# Tuning a minibinder against a Suillineae zinc finger protein

The target was a zinc finger FPG/IleRS-type domain-containing protein from Suillineae, possibly just one domain of it.

Target sequence: MANLLKMRSIVLSLLEKARCDKHLKNSLEAEIDIILPNDISTQPYFLQLIEREETFLKTLFIVSDANITAKGSLGTRSFAWSYISTMTIPDTDSDSELAICVRPSSLSKCPRCWTHTREEERNLCGRCEGIIRRAD

Starting binder: SILKKLIKYAKELLEEIEEAKEALPEDDDDDDDEAMLEAMAERAEELIRRLERRAESGDEDEEAIEILMLIAFALAEQFEMFKEYLRRRRR

All structures and outcomes here were computed, by comparing predicted interfaces, and none was measured.

## 1. E66L

The first change replaced Glu66, in the binder's third helix, with leucine. Glutamate's partners were unknown, since the starting design could not be placed reliably on the target. With E66L in place, predicted binding stayed about the same. The placement remained uncertain, and the starting design stayed the incumbent.

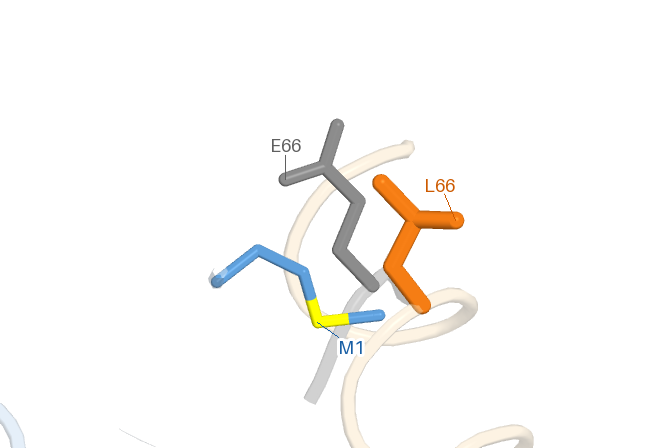
E66L near target Met1, with the old side chain gray, the new one orange and target residues blue. Each close-up shows one of several predicted models, with close polar atoms joined by dashes; the text follows the consensus of the predictions, so the two can differ.

## 2. I67M

Neighboring Ile67, also without reliable contacts, became methionine. I read I67M as a predicted gain for binding. The binder now had a credible position, with Met67 against the target's Leu4, Leu49 and Glu53. A flexible, unbranched side chain probably fitted this largely hydrophobic patch better than beta-branched isoleucine. This variant became the incumbent.

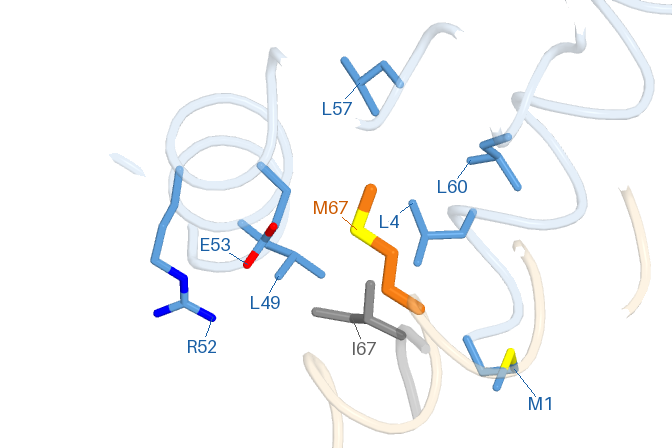
I67M with target residues including Leu4, Leu49, Glu53 and Leu57.

## 3. E46I

Glu46, in the binder's second helix, rested against target Phe56 and was changed to isoleucine. The outcome was no real change in predicted binding. Isoleucine kept the contact, while binder Asp32 lost a salt bridge to target Lys109. Glutamate's aliphatic portion may already have served the ring well enough. The incumbent stood.

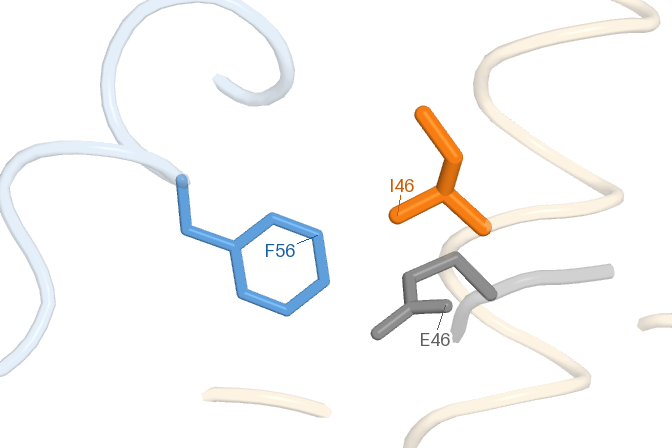
E46I beside target Phe56.

## 4. D31N

Asp31, in helix 2, had no consistent target partner and became neutral asparagine. With D31N, the binder was expected to bind about as before. Asn31 met target Trp114, and binder Glu45 gained a salt bridge to target Arg127, but the Asp32 bridge to Lys109 disappeared. These shifts may have canceled out, and the change was dropped.

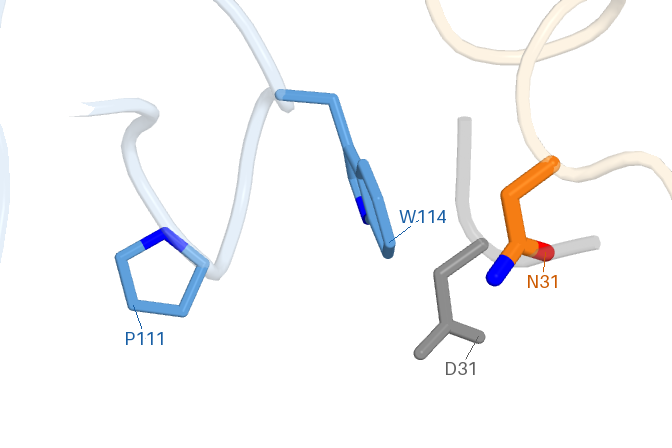
D31N with target Pro111 and Trp114.

## 5. E63R and A74L

In helix 3, Glu63, which lay against target Tyr45, became arginine, and Ala74, against target Arg8, became leucine. To my eye, the pair was a predicted loss for binding. The complex could no longer be modelled with confidence. Charge reversal or added bulk could have been responsible, but this variant could not separate them. The incumbent remained.

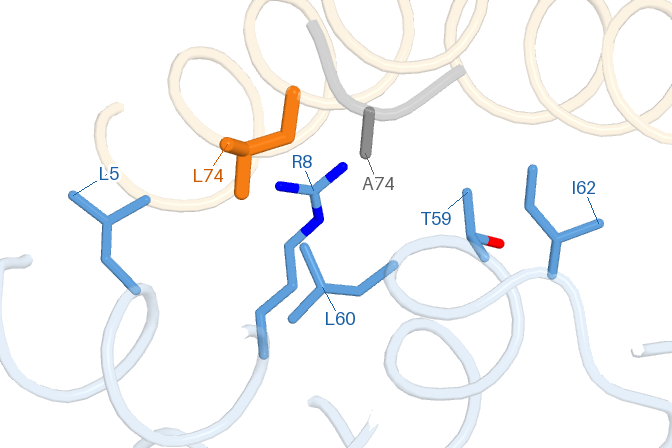
A74L with target Leu5, Arg8, Thr59, Leu60 and Ile62.

## 6. A35R and E38D

In helix 2, Ala35, which contacted target Trp114, became arginine, and Glu38, which grazed target Thr115, became aspartate. The result was essentially unchanged predicted binding. Arg35 still met Trp114, the shorter Asp38 had no regular partner, and binder Asp30 lost a salt bridge to target Lys25. Those lost contacts seemed to matter little. Neither change was kept.

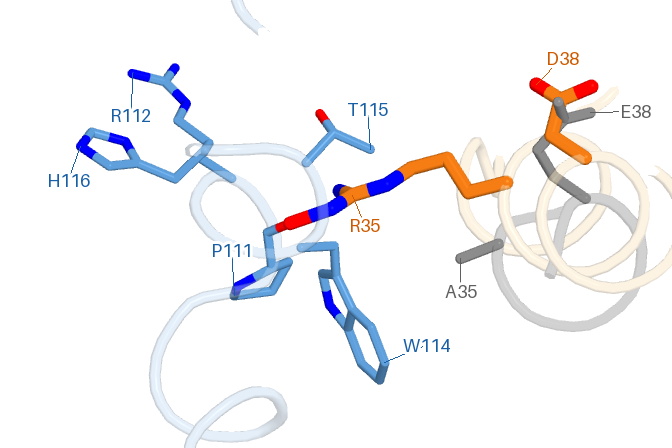
A35R and E38D with target residues including Arg112, Trp114 and Thr115.

## 7. E66A

Binder Glu66, now lying against target Met1, was trimmed to alanine. With E66A in place, modelled binding held about level. Alanine only brushed Met1, suggesting that the longer side chain had contributed little. The incumbent kept its glutamate.

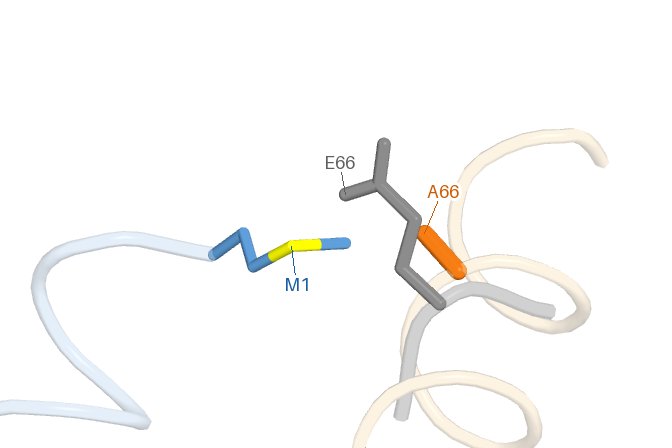
E66A beside target Met1.

## 8. A39R, R43K and A74R

Binder Ala39, against target Leu28, and Ala74, against target Arg8, both became arginine. Arg43 in helix 2 became lysine; it had contacted target Thr59 and hydrogen-bonded to the backbone of Lys58 and Val63.

I count this variant as a large predicted loss for binding. No dependable binding position remained. Lysine cannot reproduce arginine's spread of hydrogen-bond donors, and Arg74 may have repelled Arg8, but no single change could be blamed. All were discarded.

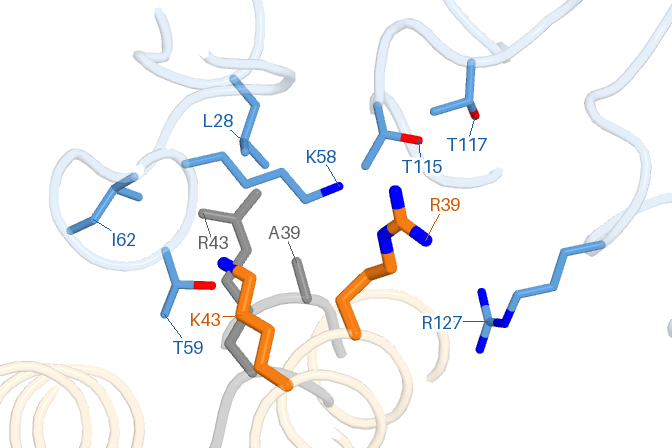
R43K and A39R with target residues including Leu28, Lys58 and Thr59.

## 9. M69I

Met69, in binder helix 3, made glancing contact with target Met1 and became isoleucine. The outcome was no appreciable shift in predicted binding. Ile69 had no lasting target contact, so the position was probably peripheral. The incumbent was retained.

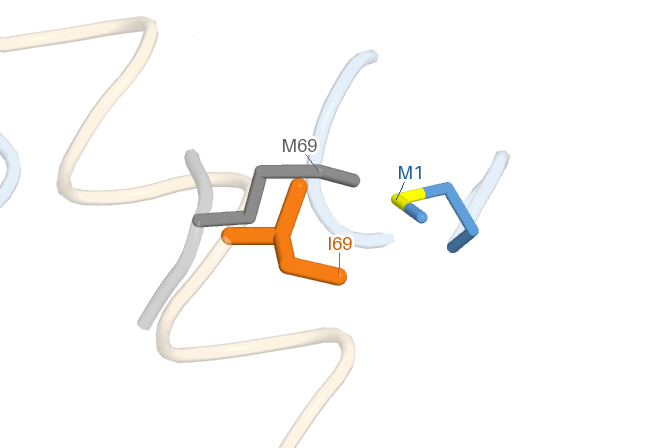
M69I near target Met1.

## 10. A74L and Q78D

In helix 3, Ala74, beside target Arg8, became leucine, and Gln78, against target Ile62, became aspartate. With both in place, the binder was predicted to bind much as before, so neither was adopted.

Leu74 touched Leu5 and Arg8, and Asp78 formed a salt bridge with Arg8. Binder Met36 picked up Ile62, while Asp32 lost its bridge to Lys109. Leucine could evidently fit at 74, which cast suspicion on E63R in variant 5, although Asp78 might have compensated here.

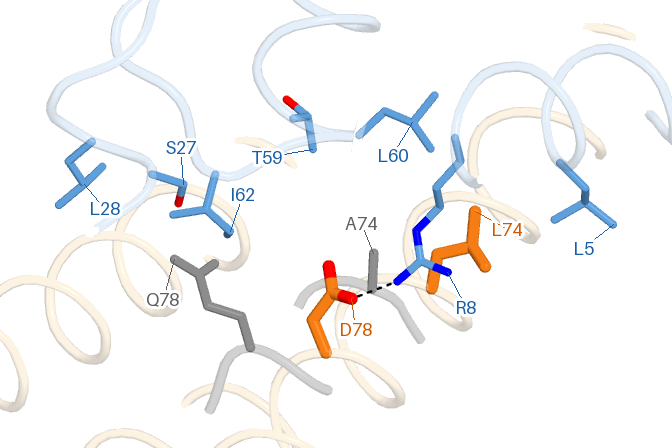
Q78D and A74L with target residues including Leu5, Arg8 and Ile62.

## 11. D32K and A39Q

Asp32, in helix 2, formed salt bridges with target Lys25 and Lys109 but sat near the like-charged Glu29. It became lysine, while Ala39, against target Leu28, became glutamine. As I see it, the pair was a predicted gain for binding, and it became the incumbent.

Lys32 lay against Trp114, and Gln39 skimmed Leu28 and Arg127. Binder Arg43 gained contact with Lys58, and Glu66 hydrogen-bonded to the Met1 backbone, while Asp30 lost its bridge to Lys25 and Met36 left Asn26. Relieved repulsion or a reseated helix may have helped, but neither change was tested alone.

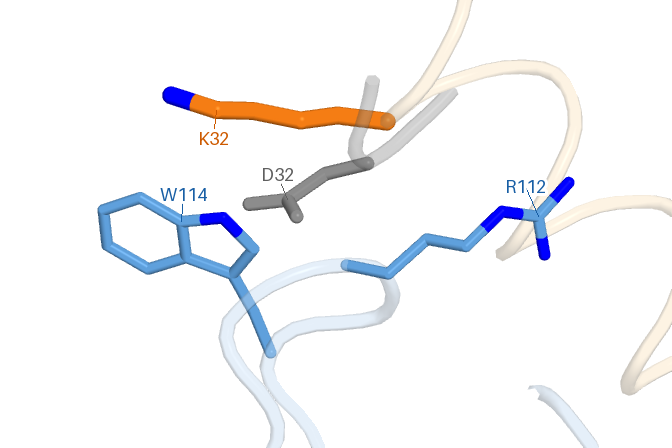
D32K with target Arg112 and Trp114, the old binder laid onto the new pose.

## 12. L70P and E77N

In helix 3, Leu70, nestled against target Met1, Leu4 and Leu5, became proline. Glu77, salt-bridged to target Arg8, became asparagine. The outcome was a steep loss of predicted binding, with no trustworthy placement left. Proline likely disturbed the helix and removed hydrophobic contact, while asparagine could not form the salt bridge. Either might have sufficed, and both were rejected.

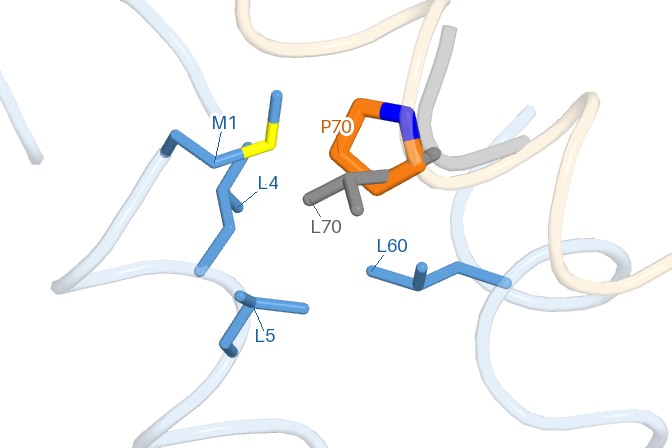
L70P with target Met1, Leu4, Leu5 and Leu60.

## 13. D31E, A35L and Y85D

Binder Asp31, which grazed target Arg112, became glutamate. Ala35, against target Arg112 and Cys113, became leucine, and Tyr85 in helix 3, without a stable partner, became aspartate. With these in place, the binder was expected to bind better, and all were carried forward.

Glu31 formed a salt bridge with Arg112, Leu35 contacted Cys113, and Asp85 remained unengaged. Binder Arg43 lost its hydrogen bond to the Lys58 backbone. Glutamate's longer reach was a plausible benefit, though the credit belonged to the group.

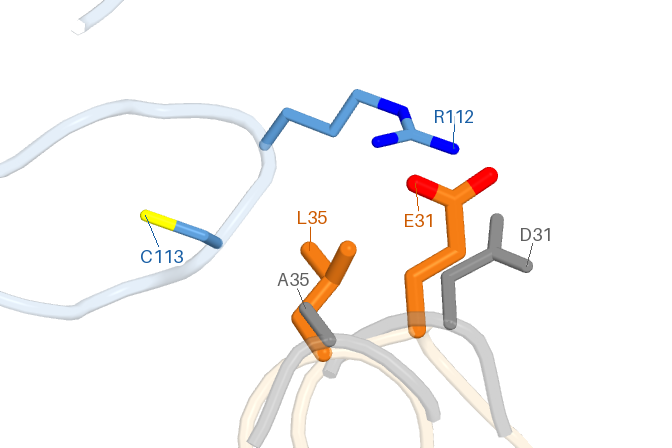
A35L and D31E with target Arg112 and Cys113.

## 14. M67R

Binder Met67, set among target Leu4, Leu49, Glu53 and Leu57, became arginine. I take M67R as a large predicted loss for binding. The binder no longer docked convincingly. Although Glu53 offered an opposite charge, placing a charged group among leucines was probably too costly. The incumbent kept methionine.

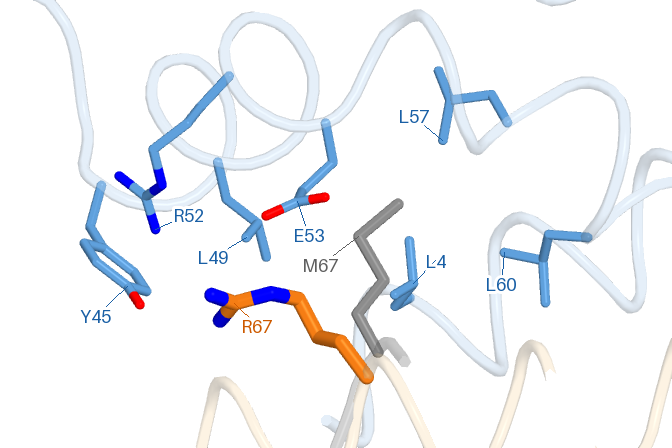
M67R with target residues including Leu4, Leu49, Glu53 and Leu57.

## 15. L35W and Q39F

In helix 2, Leu35, against target Cys113, became tryptophan, and Gln39, lightly touching target Leu28 and Arg127, became phenylalanine. The result was a sharp fall in predicted binding, and the incumbent stayed.

Trp35 met Arg112, Phe39 met Cys113 and Arg127, and binder Glu38 gained a salt bridge to Arg112. However, binder Arg43 lost its hydrogen bond to the Val63 backbone, and Leu47 and Leu68 left target Phe56. Together, the bulky rings may have pushed the helix out of position.

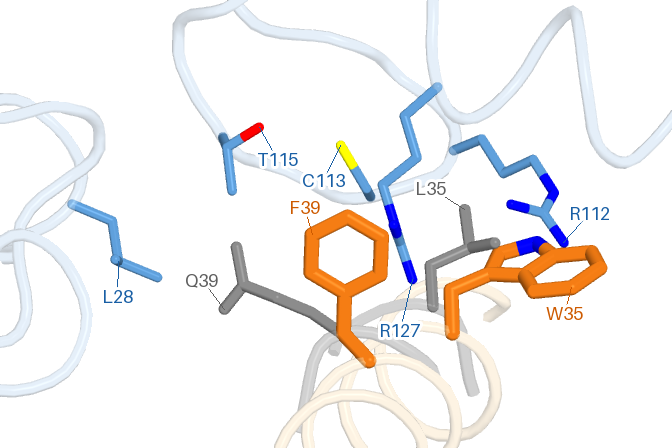
Q39F and L35W with target residues including Arg112, Cys113 and Arg127.

## 16. E63I

Glu63, in binder helix 3, lay against target Tyr45 and became isoleucine. With E63I in place, predicted binding improved, making this the incumbent. Ile63 kept the same partner, and a nonpolar side chain probably suited the ring better than a charged one. Binder Leu47 and Leu68 left Phe56 here too, so that loss alone was unlikely to explain variant 15.

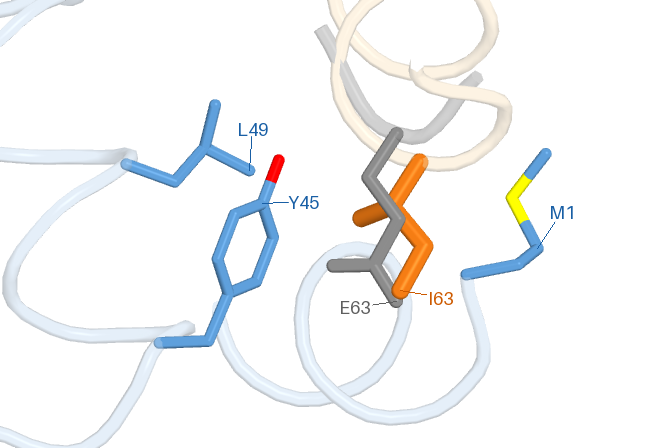
E63I with target Met1, Tyr45 and Leu49.

## 17. Q78L

Binder Gln78, against target Ile62, became leucine. In my reading, Q78L was a large predicted loss for binding. The placement became unreliable, and the change was dropped. The contacts did not explain this, since leucine would seem a natural partner for isoleucine. Aspartate had been tolerated alongside A74L, hinting that the position preferred a polar group.

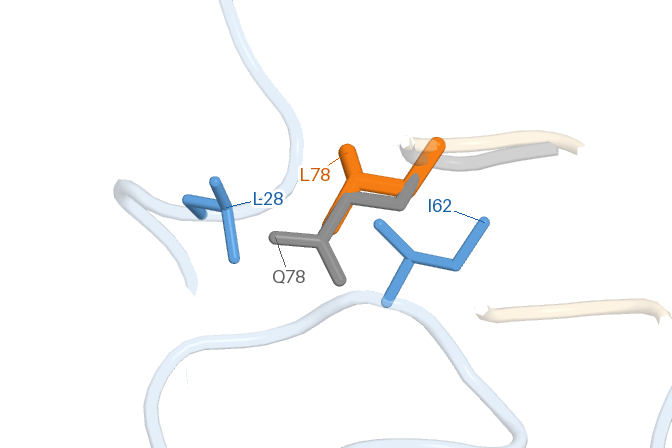
Q78L with target Leu28 and Ile62, the variant laid onto the earlier design's pose.

## 18. R43D

Binder Arg43, which contacted target Lys58 and Thr59 and hydrogen-bonded to the Val63 backbone, became aspartate. The outcome was a severe loss of predicted binding. Asp43 managed only a hydrogen bond to Thr59. Short and negative, it presumably could neither span the gap nor donate to backbone carbonyls. This single change showed arginine's importance more directly than variant 8, and the incumbent stood.

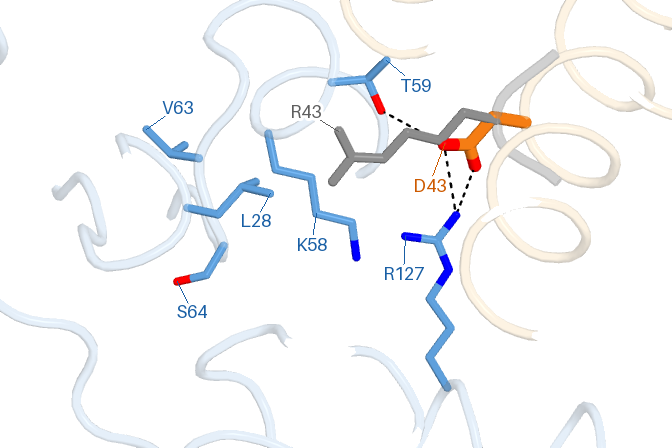
R43D with target residues including Lys58, Thr59 and Val63.

## 19. R54P

Arg54, in a binder loop, formed a salt bridge with target Glu53 but sat close to the positive Arg52. It became proline. With R54P in place, the binder was predicted to bind better, and the change was kept. Pro54 had no persistent target contact, while binder Leu47 regained Phe56. Removing repulsion or stiffening the loop may have outweighed the lost bridge.

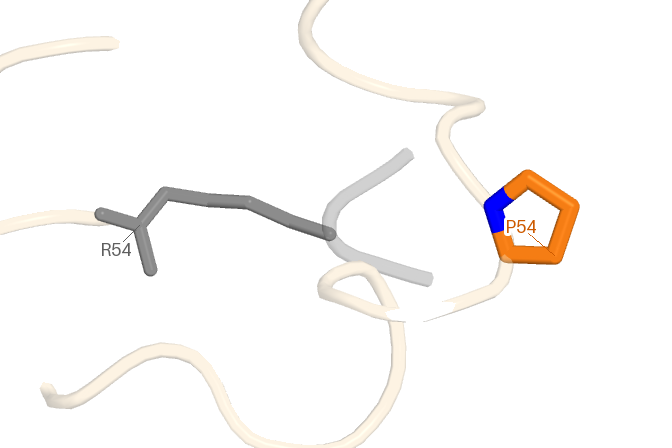
R54P, with the old binder laid onto the new pose and no target residue close enough to draw.

## What the predictions favor

The best design carried D31E, D32K, A35L, A39Q, R54P, E63I, I67M and Y85D. It had a confidently modelled interface and far better predicted binding than the start.

Final binder: SILKKLIKYAKELLEEIEEAKEALPEDDDDEKDELMLEQMAERAEELIRRLERPAESGDEDEIAIEMLMLIAFALAEQFEMFKEDLRRRRR

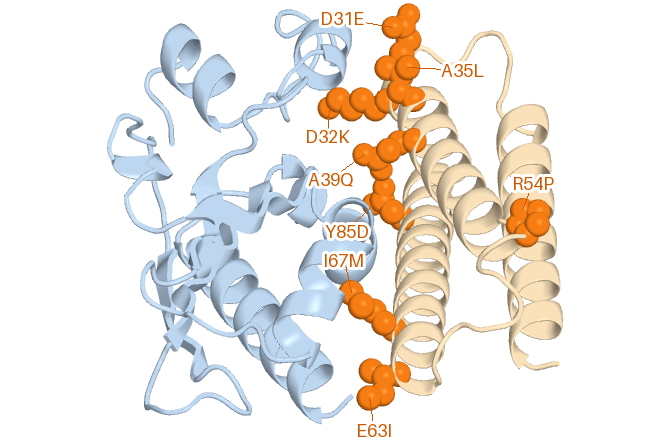
The final complex, with the target pale blue, the binder pale orange and side chains differing from the start as orange spheres.

The predictions favored a hydrophobic face on binder helix 3. Flexible Met67 met target Leu4, Leu49, Ile50 and Glu53, and nonpolar Ile63 met Tyr45. Leu70 covered Met1 and Leu5, while Ile71, Ala74 and Leu75 together covered Phe56, Thr59 and Leu60. Further along, acidic Glu77 paired with target Arg8, and polar Gln78 lay against Leu28 and Ile62.

On helix 2, the models favored arginine at 43, hydrogen-bonding to the backbone of target Lys58 and Val63. Binder Leu35 and Met36 contacted Arg112 and Leu28 respectively, and Glu46, Leu47 and Arg50 gathered around Phe56, with Arg50 also bridging to Glu53. Positions 46, 66 and 69 tolerated the changes tried.

The predictions argued against arginine at 67, aspartate at 43 and leucine at 78. Evidence against paired aromatics at 35 and 39, proline at 70, loss of the acid at 77, lysine at 43, and arginine at 39, 63 or 74 came only from combined changes. Throughout, the models tended to favor a good hydrophobic fit and an intact Arg43 anchor over additional salt bridges.